# Substitutions in a minibinder against a polymerase nucleotidyl transferase domain

The target was a polymerase nucleotidyl transferase domain-containing protein.

Target sequence: MKFYLNLVAELNPEKILLFGSRIKGTADENSDIDVIVVSNAFATIPFIERMSLILKMIRFPKHIDFICYSPEEFDRLKNKSSVLMDALENGEVVKL

Starting binder: SDEEEEEEARFRRLAEREYRETIDFFEETGQLDNAALFRSVYQEVLADERVSGRQIRSMVRPVFAQAKLFHQ

The predicted pose of the binder on its target:
Amino acid sequence: MKFYLNLVAELNPEKILLFGSRIKGTADENSDIDVIVVSNAFATIPFIERMSLILKMIRFPKHIDFICYSPEEFDRLKNKSSVLMDALENGEVVKL
Amino acid sequence: SDEEEEEEARFRRLAEREYRETIDFFEETGQLDNAALFRSVYQEVLADERVSGRQIRSMVRPVFAQAKLFHQ
């Protein structure tokens, strides 16, 4: 599924990571795909508003959970967040 | 279908519970501006007929995770 093409068009992300049980092959079709989106578009947007912005901007499958970071936040937090560390270790980088 | 309606209701209940937990976290940690913003965002998303219960939950869940991460 190529849901991320709309993300690329709207947000020009530097990085997209796919992770979660569905990416690891341990879940069924109804399991969530967790997506980290790193884009400078988020640098001036409060984190609370980021997902609601995505919901307004693009259409995507209902099984997708987004976690949005600016590049600065991603670099600062990748060694502090268990979610980011798991995604970087076990996830799949989307080639942009 | 009945299964789709039950799943929709389940996700809306989960979203509301997680939303409340997040608001409580903001208030307990003195982040009153963030609580006010999240209330506004949540109400906007609830009013949007295009947004499913699962998508509402997807909006709420990462807010709590990121709130805890940025607070530390």
């Amino acid at each position: 599924m190529k849901f991320y093409l709309n993300l690329v068009a709207e947000l020009n992300p530097e990085k997209i990571l796919l992770f979660g049980s569905r990416i690891k092959g341990t879940a069924d079709e109804n399991s969530d795909i967790d997506v980290i989106v790193v884009s400078n578009a988020f640098a001036t947007i409060p984190f609370i508003e980021r997902m609601s912005l995505i919901l307004k901007m693009i259409r995507f499958p209902k099984h997708i959970d987004f976690i949005c970071y600016s590049p600065e936040e991603f670099d600062r937090l990748k060694n502090k967040s268990s979610v980011l560390m798991d995604a970087l270790e076990n996830g799949e980088v989307v080639k942009l | 279908s009945d299964e789709e309606e039950e799943e929709e209701a389940r996700f809306r209940r989960l979203a509301e519970r997680e939303y409340r937990e997040t608001i409580d976290f903001f208030e307990e940690t003195g982040q009153l501006d963030n609580a006010a913003l999240f209330r506004s965002v949540y109400q906007e998303v609830l009013a949007d007929e295009r947004v499913s219960g699962r998508q509402i939950r997807s909006m709420v869940r990462p807010v709590f995770a990121q709130a805890k991460l940025f607070h530390q």

All structures and binding effects described here came from computational prediction, and none was measured.

## F70E

Binder F70, near the end of helix 3, lay against target F47, E73 and L77. Replacing it with glutamate was predicted to strengthen binding, and this mutant became the reference. E70 made no persistent contact, but binder V41 now reached target I48 and binder P62 reached target F47, while some other contacts lapsed. Removing the ring may have let the helices settle differently.

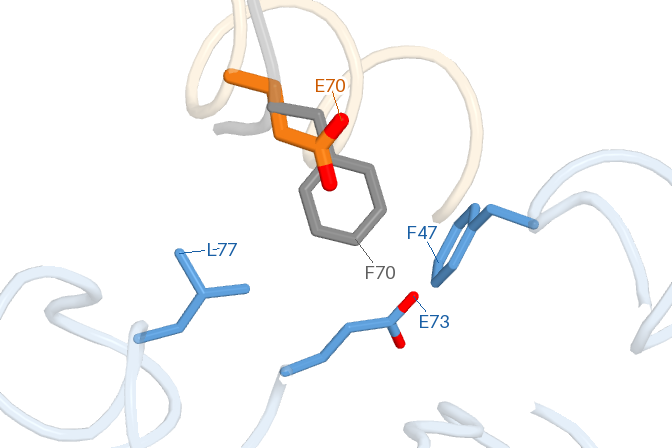
F70E beside target F47, E73 and L77, with the old side chain gray, the new one orange and target residues blue. Each close-up shows one of several predicted models, with close polar atoms joined by dashes; some don't hold up in repeat predictions, and the text doesn't count them.

## L69A

The neighboring binder residue, L69, rested against target S81. With alanine there, predicted affinity decreased, so leucine stayed. A69 still touched S81 and made a backbone hydrogen bond to target K80, but binder P62 lost target F47. A methyl group was probably too small to support this end of the helix.

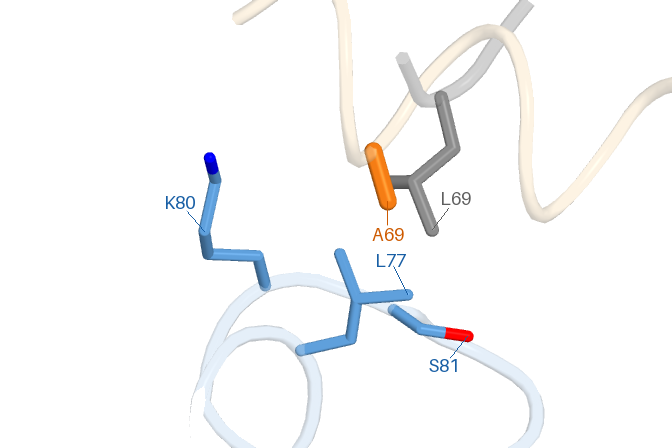
L69A with target L77, K80 and S81.

## L37Y

In helix 2, binder L37 sat against target P46, I48 and E49. Tyrosine was predicted to weaken binding severely and was rejected. It kept I48 and hydrogen-bonded to E49, but lost P46. The long, rigid ring likely fitted this spot less well than a compact leucine, and a hydrogen bond was poor compensation.

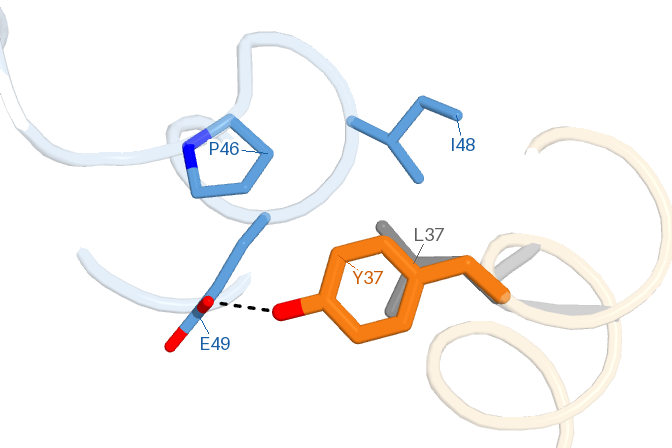
L37Y with target P46, I48 and E49.

## R61H

Binder R61, on helix 3, formed salt bridges with target D34 and D65. Predicted binding was reduced on substituting histidine, and arginine was retained. H61 had no lasting contact with the target. Shorter and mostly uncharged, it presumably could not serve this acidic patch as arginine had.

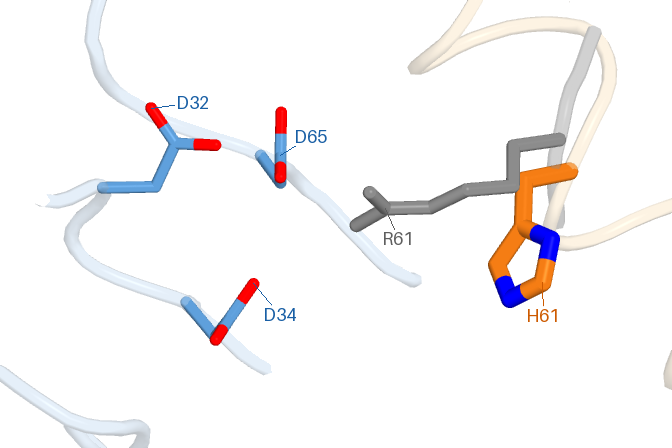
R61H with target D32, D34 and D65.

## L37E

This mutant put glutamate in place of binder L37, which contacted target P46, I48 and E49. Predicted affinity fell, leaving the reference as it was. Like tyrosine, E37 lost P46, and it also brought a negative charge close to E49. Together, the two mutants suggested a preference for an aliphatic side chain that reaches P46.

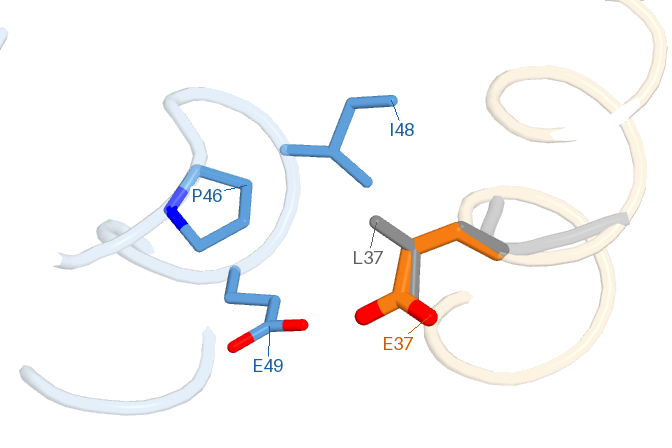
L37E with target P46, I48 and E49.

## D2P/P62I

Binder D2, at the start of helix 1, had no regular target contact, whereas binder P62, within helix 3, touched target F47. The double substitution was predicted to boost binding and became the reference. P2 stayed off the interface, I62 met target I67, and binder A67 picked up target F47. Proline is comfortable at a helix's start but disruptive in its middle, so either substitution could have helped, and they were not tested separately.

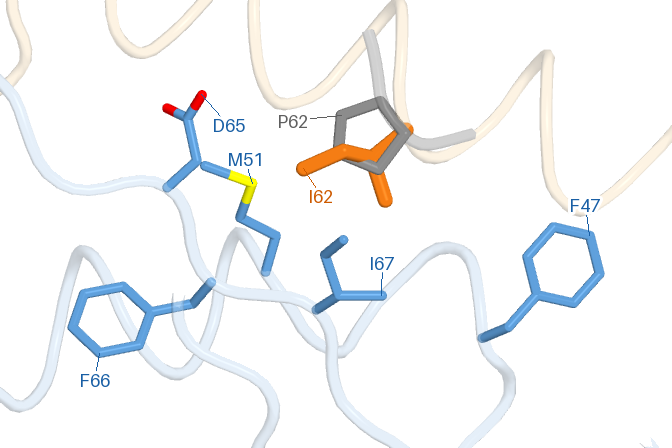
P62I with target F47, M51, D65, F66 and I67.

## N34H

Binder N34, in helix 2, leaned on target I48. Histidine left predicted binding essentially unchanged and was not adopted. H34 touched the same isoleucine, so the imidazole apparently offered nothing beyond what the amide had provided.

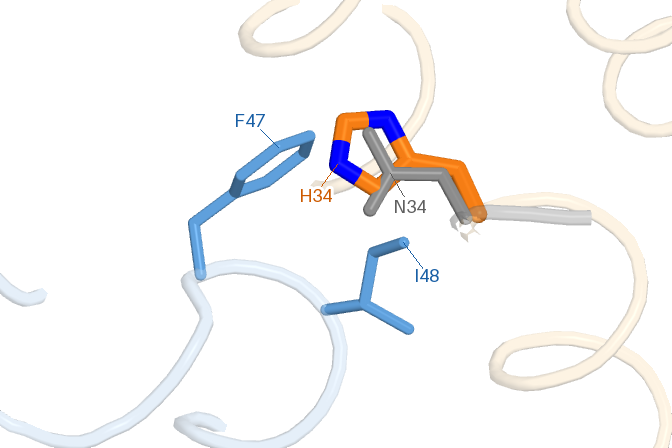
N34H with target F47 and I48.

## V51I

In the loop before helix 3, binder V51 contacted target L55. Predicted affinity held roughly steady with isoleucine, and valine remained. I51 kept L55, while the contact with target F47 passed from binder A67 to I62. Either branched side chain seemed adequate here.

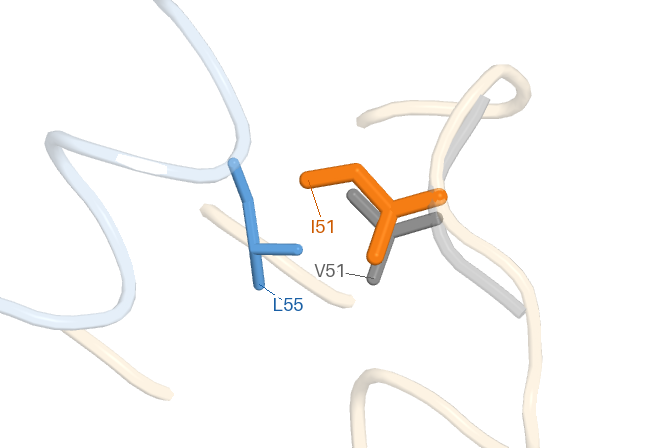
V51I with target L55.

## M59Q

Binder M59, on helix 3, nestled against target M51. Glutamine made little difference to predicted binding and was not kept. Q59 touched target M51 and L55 and hydrogen-bonded to the backbone of target F66. Helix 2 gained contacts with target M51 and S52, but binder L37 lost target P46 and binder A67 lost target F47. The gains and losses may have canceled.

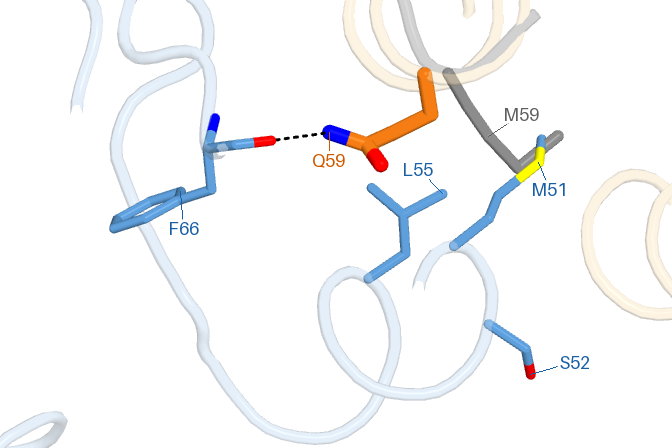
M59Q with target M51, S52, L55 and F66.

## E70K

In the current reference, binder E70 formed a salt bridge with target R76. Reversing its charge with lysine left predicted affinity about the same, so glutamate stayed. K70 paired with target E73 and touched target F47, but also lay near the positive R76. With both an acid and a base nearby, the site could apparently accommodate either charge.

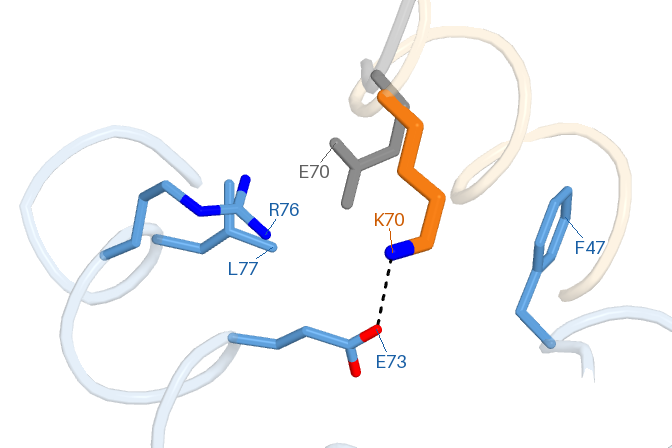
E70K with target F47, E73, R76 and L77.

## D33G/E49P

Neither binder D33, in helix 2, nor binder E49, in the following loop, consistently touched the target. Predicted binding was virtually unchanged by the pair of substitutions, and neither was carried forward. G33 and P49 also made no stable contacts, which probably explained why altering backbone flexibility here mattered little.

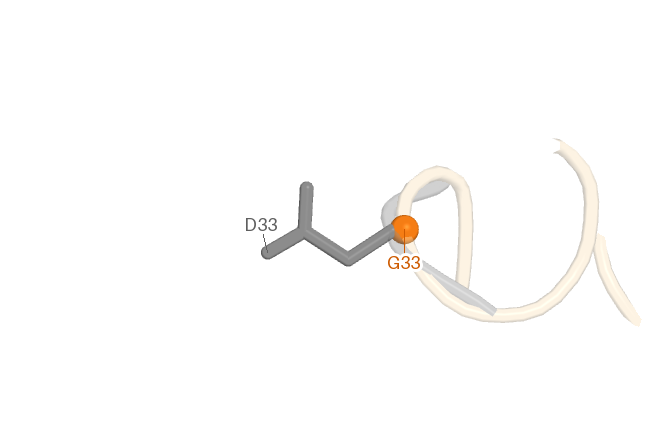
D33G, with no target residue close enough to be drawn.

## F26Y

Binder F26 reached from helix 1 to target F47 and I48. With tyrosine, predicted affinity rose, and the mutant became the reference. Y26 retained only I48, and its hydroxyl made no hydrogen bond to the target. However, binder I62 took over target F47 from binder A67, and binder Q66 gained packing and a hydrogen bond with target Y69. The benefit may therefore have been indirect, through the seating of helix 3.

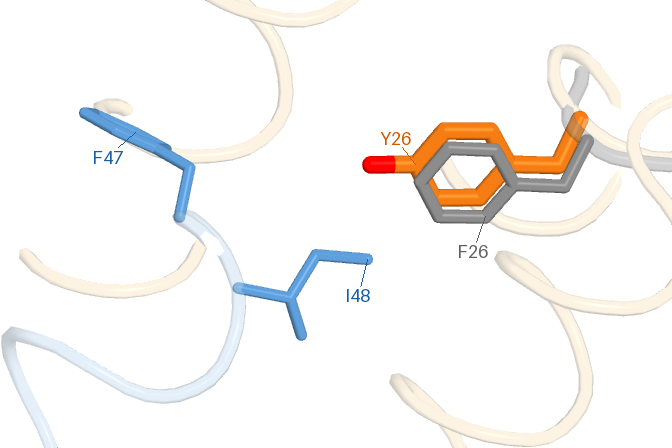
F26Y with target F47 and I48.

## S52W

Binder S52, in the loop leading into helix 3, lay against target K62. Tryptophan was predicted to diminish binding sharply and was discarded. The mutant could not be placed reliably on the target, so there were no new contacts to interpret. A plausible explanation was that the indole was too bulky for this close approach.

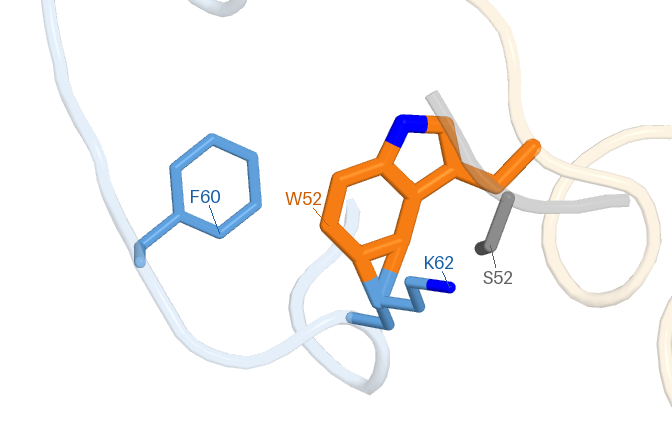
S52W with target F60 and K62.

## R54Y

At the start of helix 3, binder R54 formed a salt bridge with target D32, hydrogen-bonded to the backbone of target N30 and lay along target K62 and H63. Predicted affinity scarcely moved with tyrosine, and arginine was retained. Y54 hydrogen-bonded to target D32 and D65 and rested against D32 and H63. A large hydrogen-bond donor thus seemed sufficient, even without a positive charge.

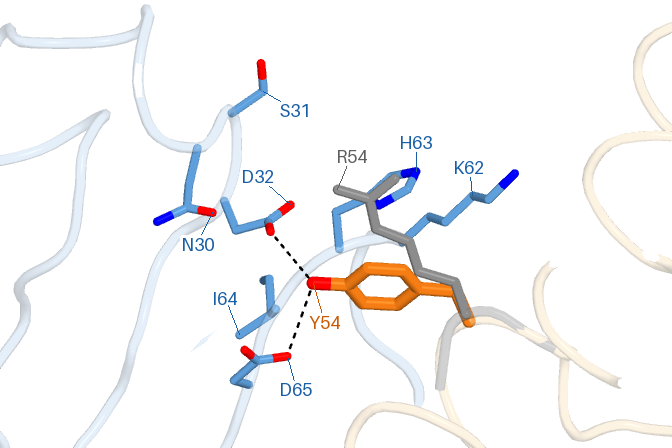
R54Y with target N30, S31, D32, K62, H63, I64 and D65.

## R54T/I62K

This mutant replaced both binder R54, with its contacts to target N30, D32, K62 and H63, and binder I62, which now lay among target F47, M51, D65 and I67. Predicted affinity decreased, and both substitutions were dropped. T54 made no sustained contact, and K62 of the binder kept only target I67. Threonine was probably too short and lysine ill suited to a largely nonpolar patch, but their effects could not be separated.

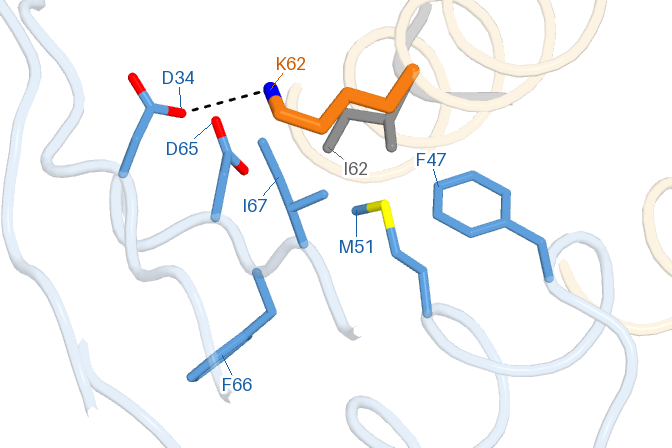
I62K with target D34, F47, M51, D65, F66 and I67.

## Q66L

Binder Q66, on helix 3, touched target F47 and Y69 and hydrogen-bonded to the latter. Leucine was predicted to weaken binding greatly, so glutamine stayed. No dependable bound arrangement emerged for this mutant. Leucine cannot make the side-chain hydrogen bond and branches closer to the backbone, either of which might have upset the fit.

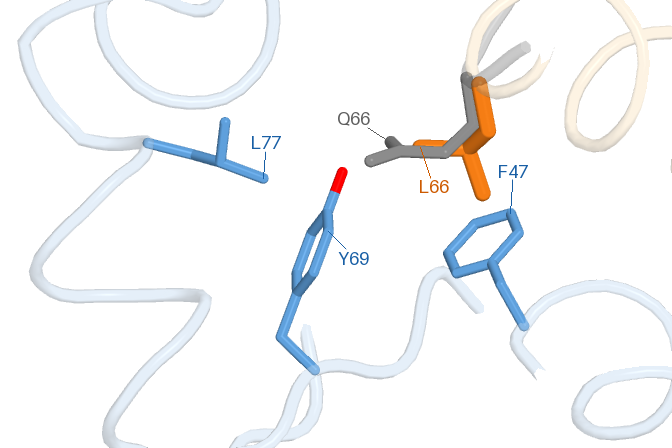
Q66L superimposed on the reference pose, with target F47, Y69 and L77.

## L69V

Binder L69 by now contacted target L77 as well as S81. With valine, predicted binding was about unchanged, and the reference stood. V69 kept S81 but lost L77. Set beside the earlier alanine mutant, this suggested that the position needed some aliphatic bulk, though not leucine's full length.

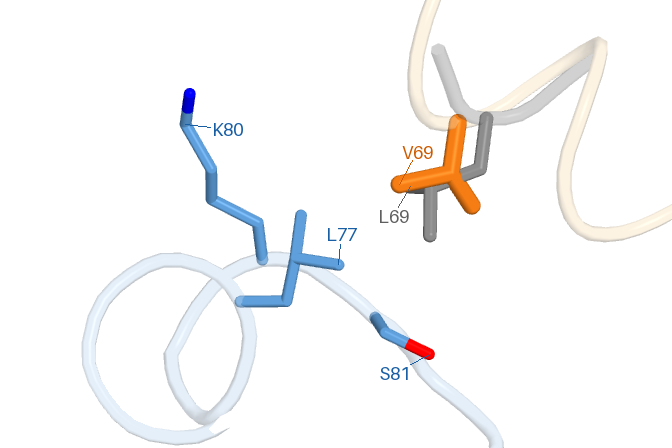
L69V with target L77, K80 and S81.

## V41T

Binder V41, in helix 2, touched target I48 and E49. Threonine had no appreciable effect on predicted affinity and was not adopted. T41 kept I48 but lost E49, while binder V45 gained target S52. Threonine's similar shape probably preserved the packing that mattered.

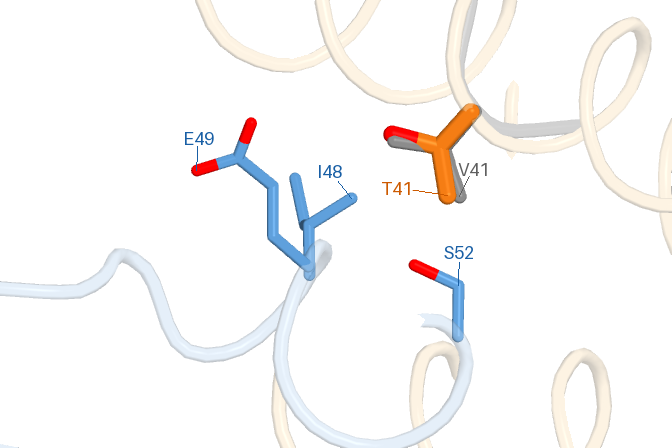
V41T with target I48, E49 and S52.

## The final design and what the predictions favor

The best design overall carried D2P/F26Y/P62I/F70E. Its predicted binding was greatly improved over the start, and its interface was modeled with confidence.

Final binder: SPEEEEEEARFRRLAEREYRETIDFYEETGQLDNAALFRSVYQEVLADERVSGRQIRSMVRIVFAQAKLEHQ

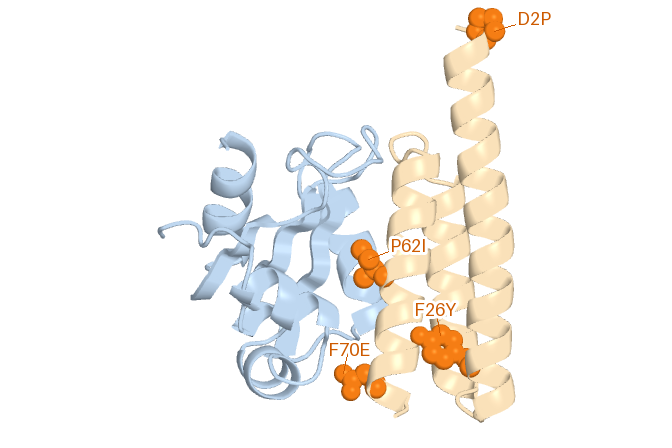
The whole final complex, with the target pale blue, the binder pale orange and side chains that differ from the start as orange spheres.

The predictions favored a binder that covered the target's hydrophobic surface around F47, I48, M51, L55 and I67. Binder Y26, N34, L37, F38, V41 and V63 surrounded target I48, while binder I62 spanned target F47, M51 and I67. Leucine was preferred at binder position 37 and tyrosine over phenylalanine at 26. A nonpolar residue appeared to suit 62, although that position was never varied alone.

Around this core, the predictions favored polar partners: glutamine at binder position 66 for target Y69, a large hydrogen-bond donor at 54 for target D32, and arginine at 61, which faced the target's aspartates when tested but had no steady contact in the final model. Binder E44 and S58, paired with target K56 and D65, went untested. Binder position 69 needed at least valine's bulk, 70 took either charge, and 34, 41, 51 and 59 tolerated the alternatives tried.

The largest predicted losses came from bulky aromatics at binder positions 37 and 52 and from leucine at 66. The predictions also argued against an acid at 37, histidine at 61, alanine at 69, phenylalanine at 70 and the R54T/I62K combination.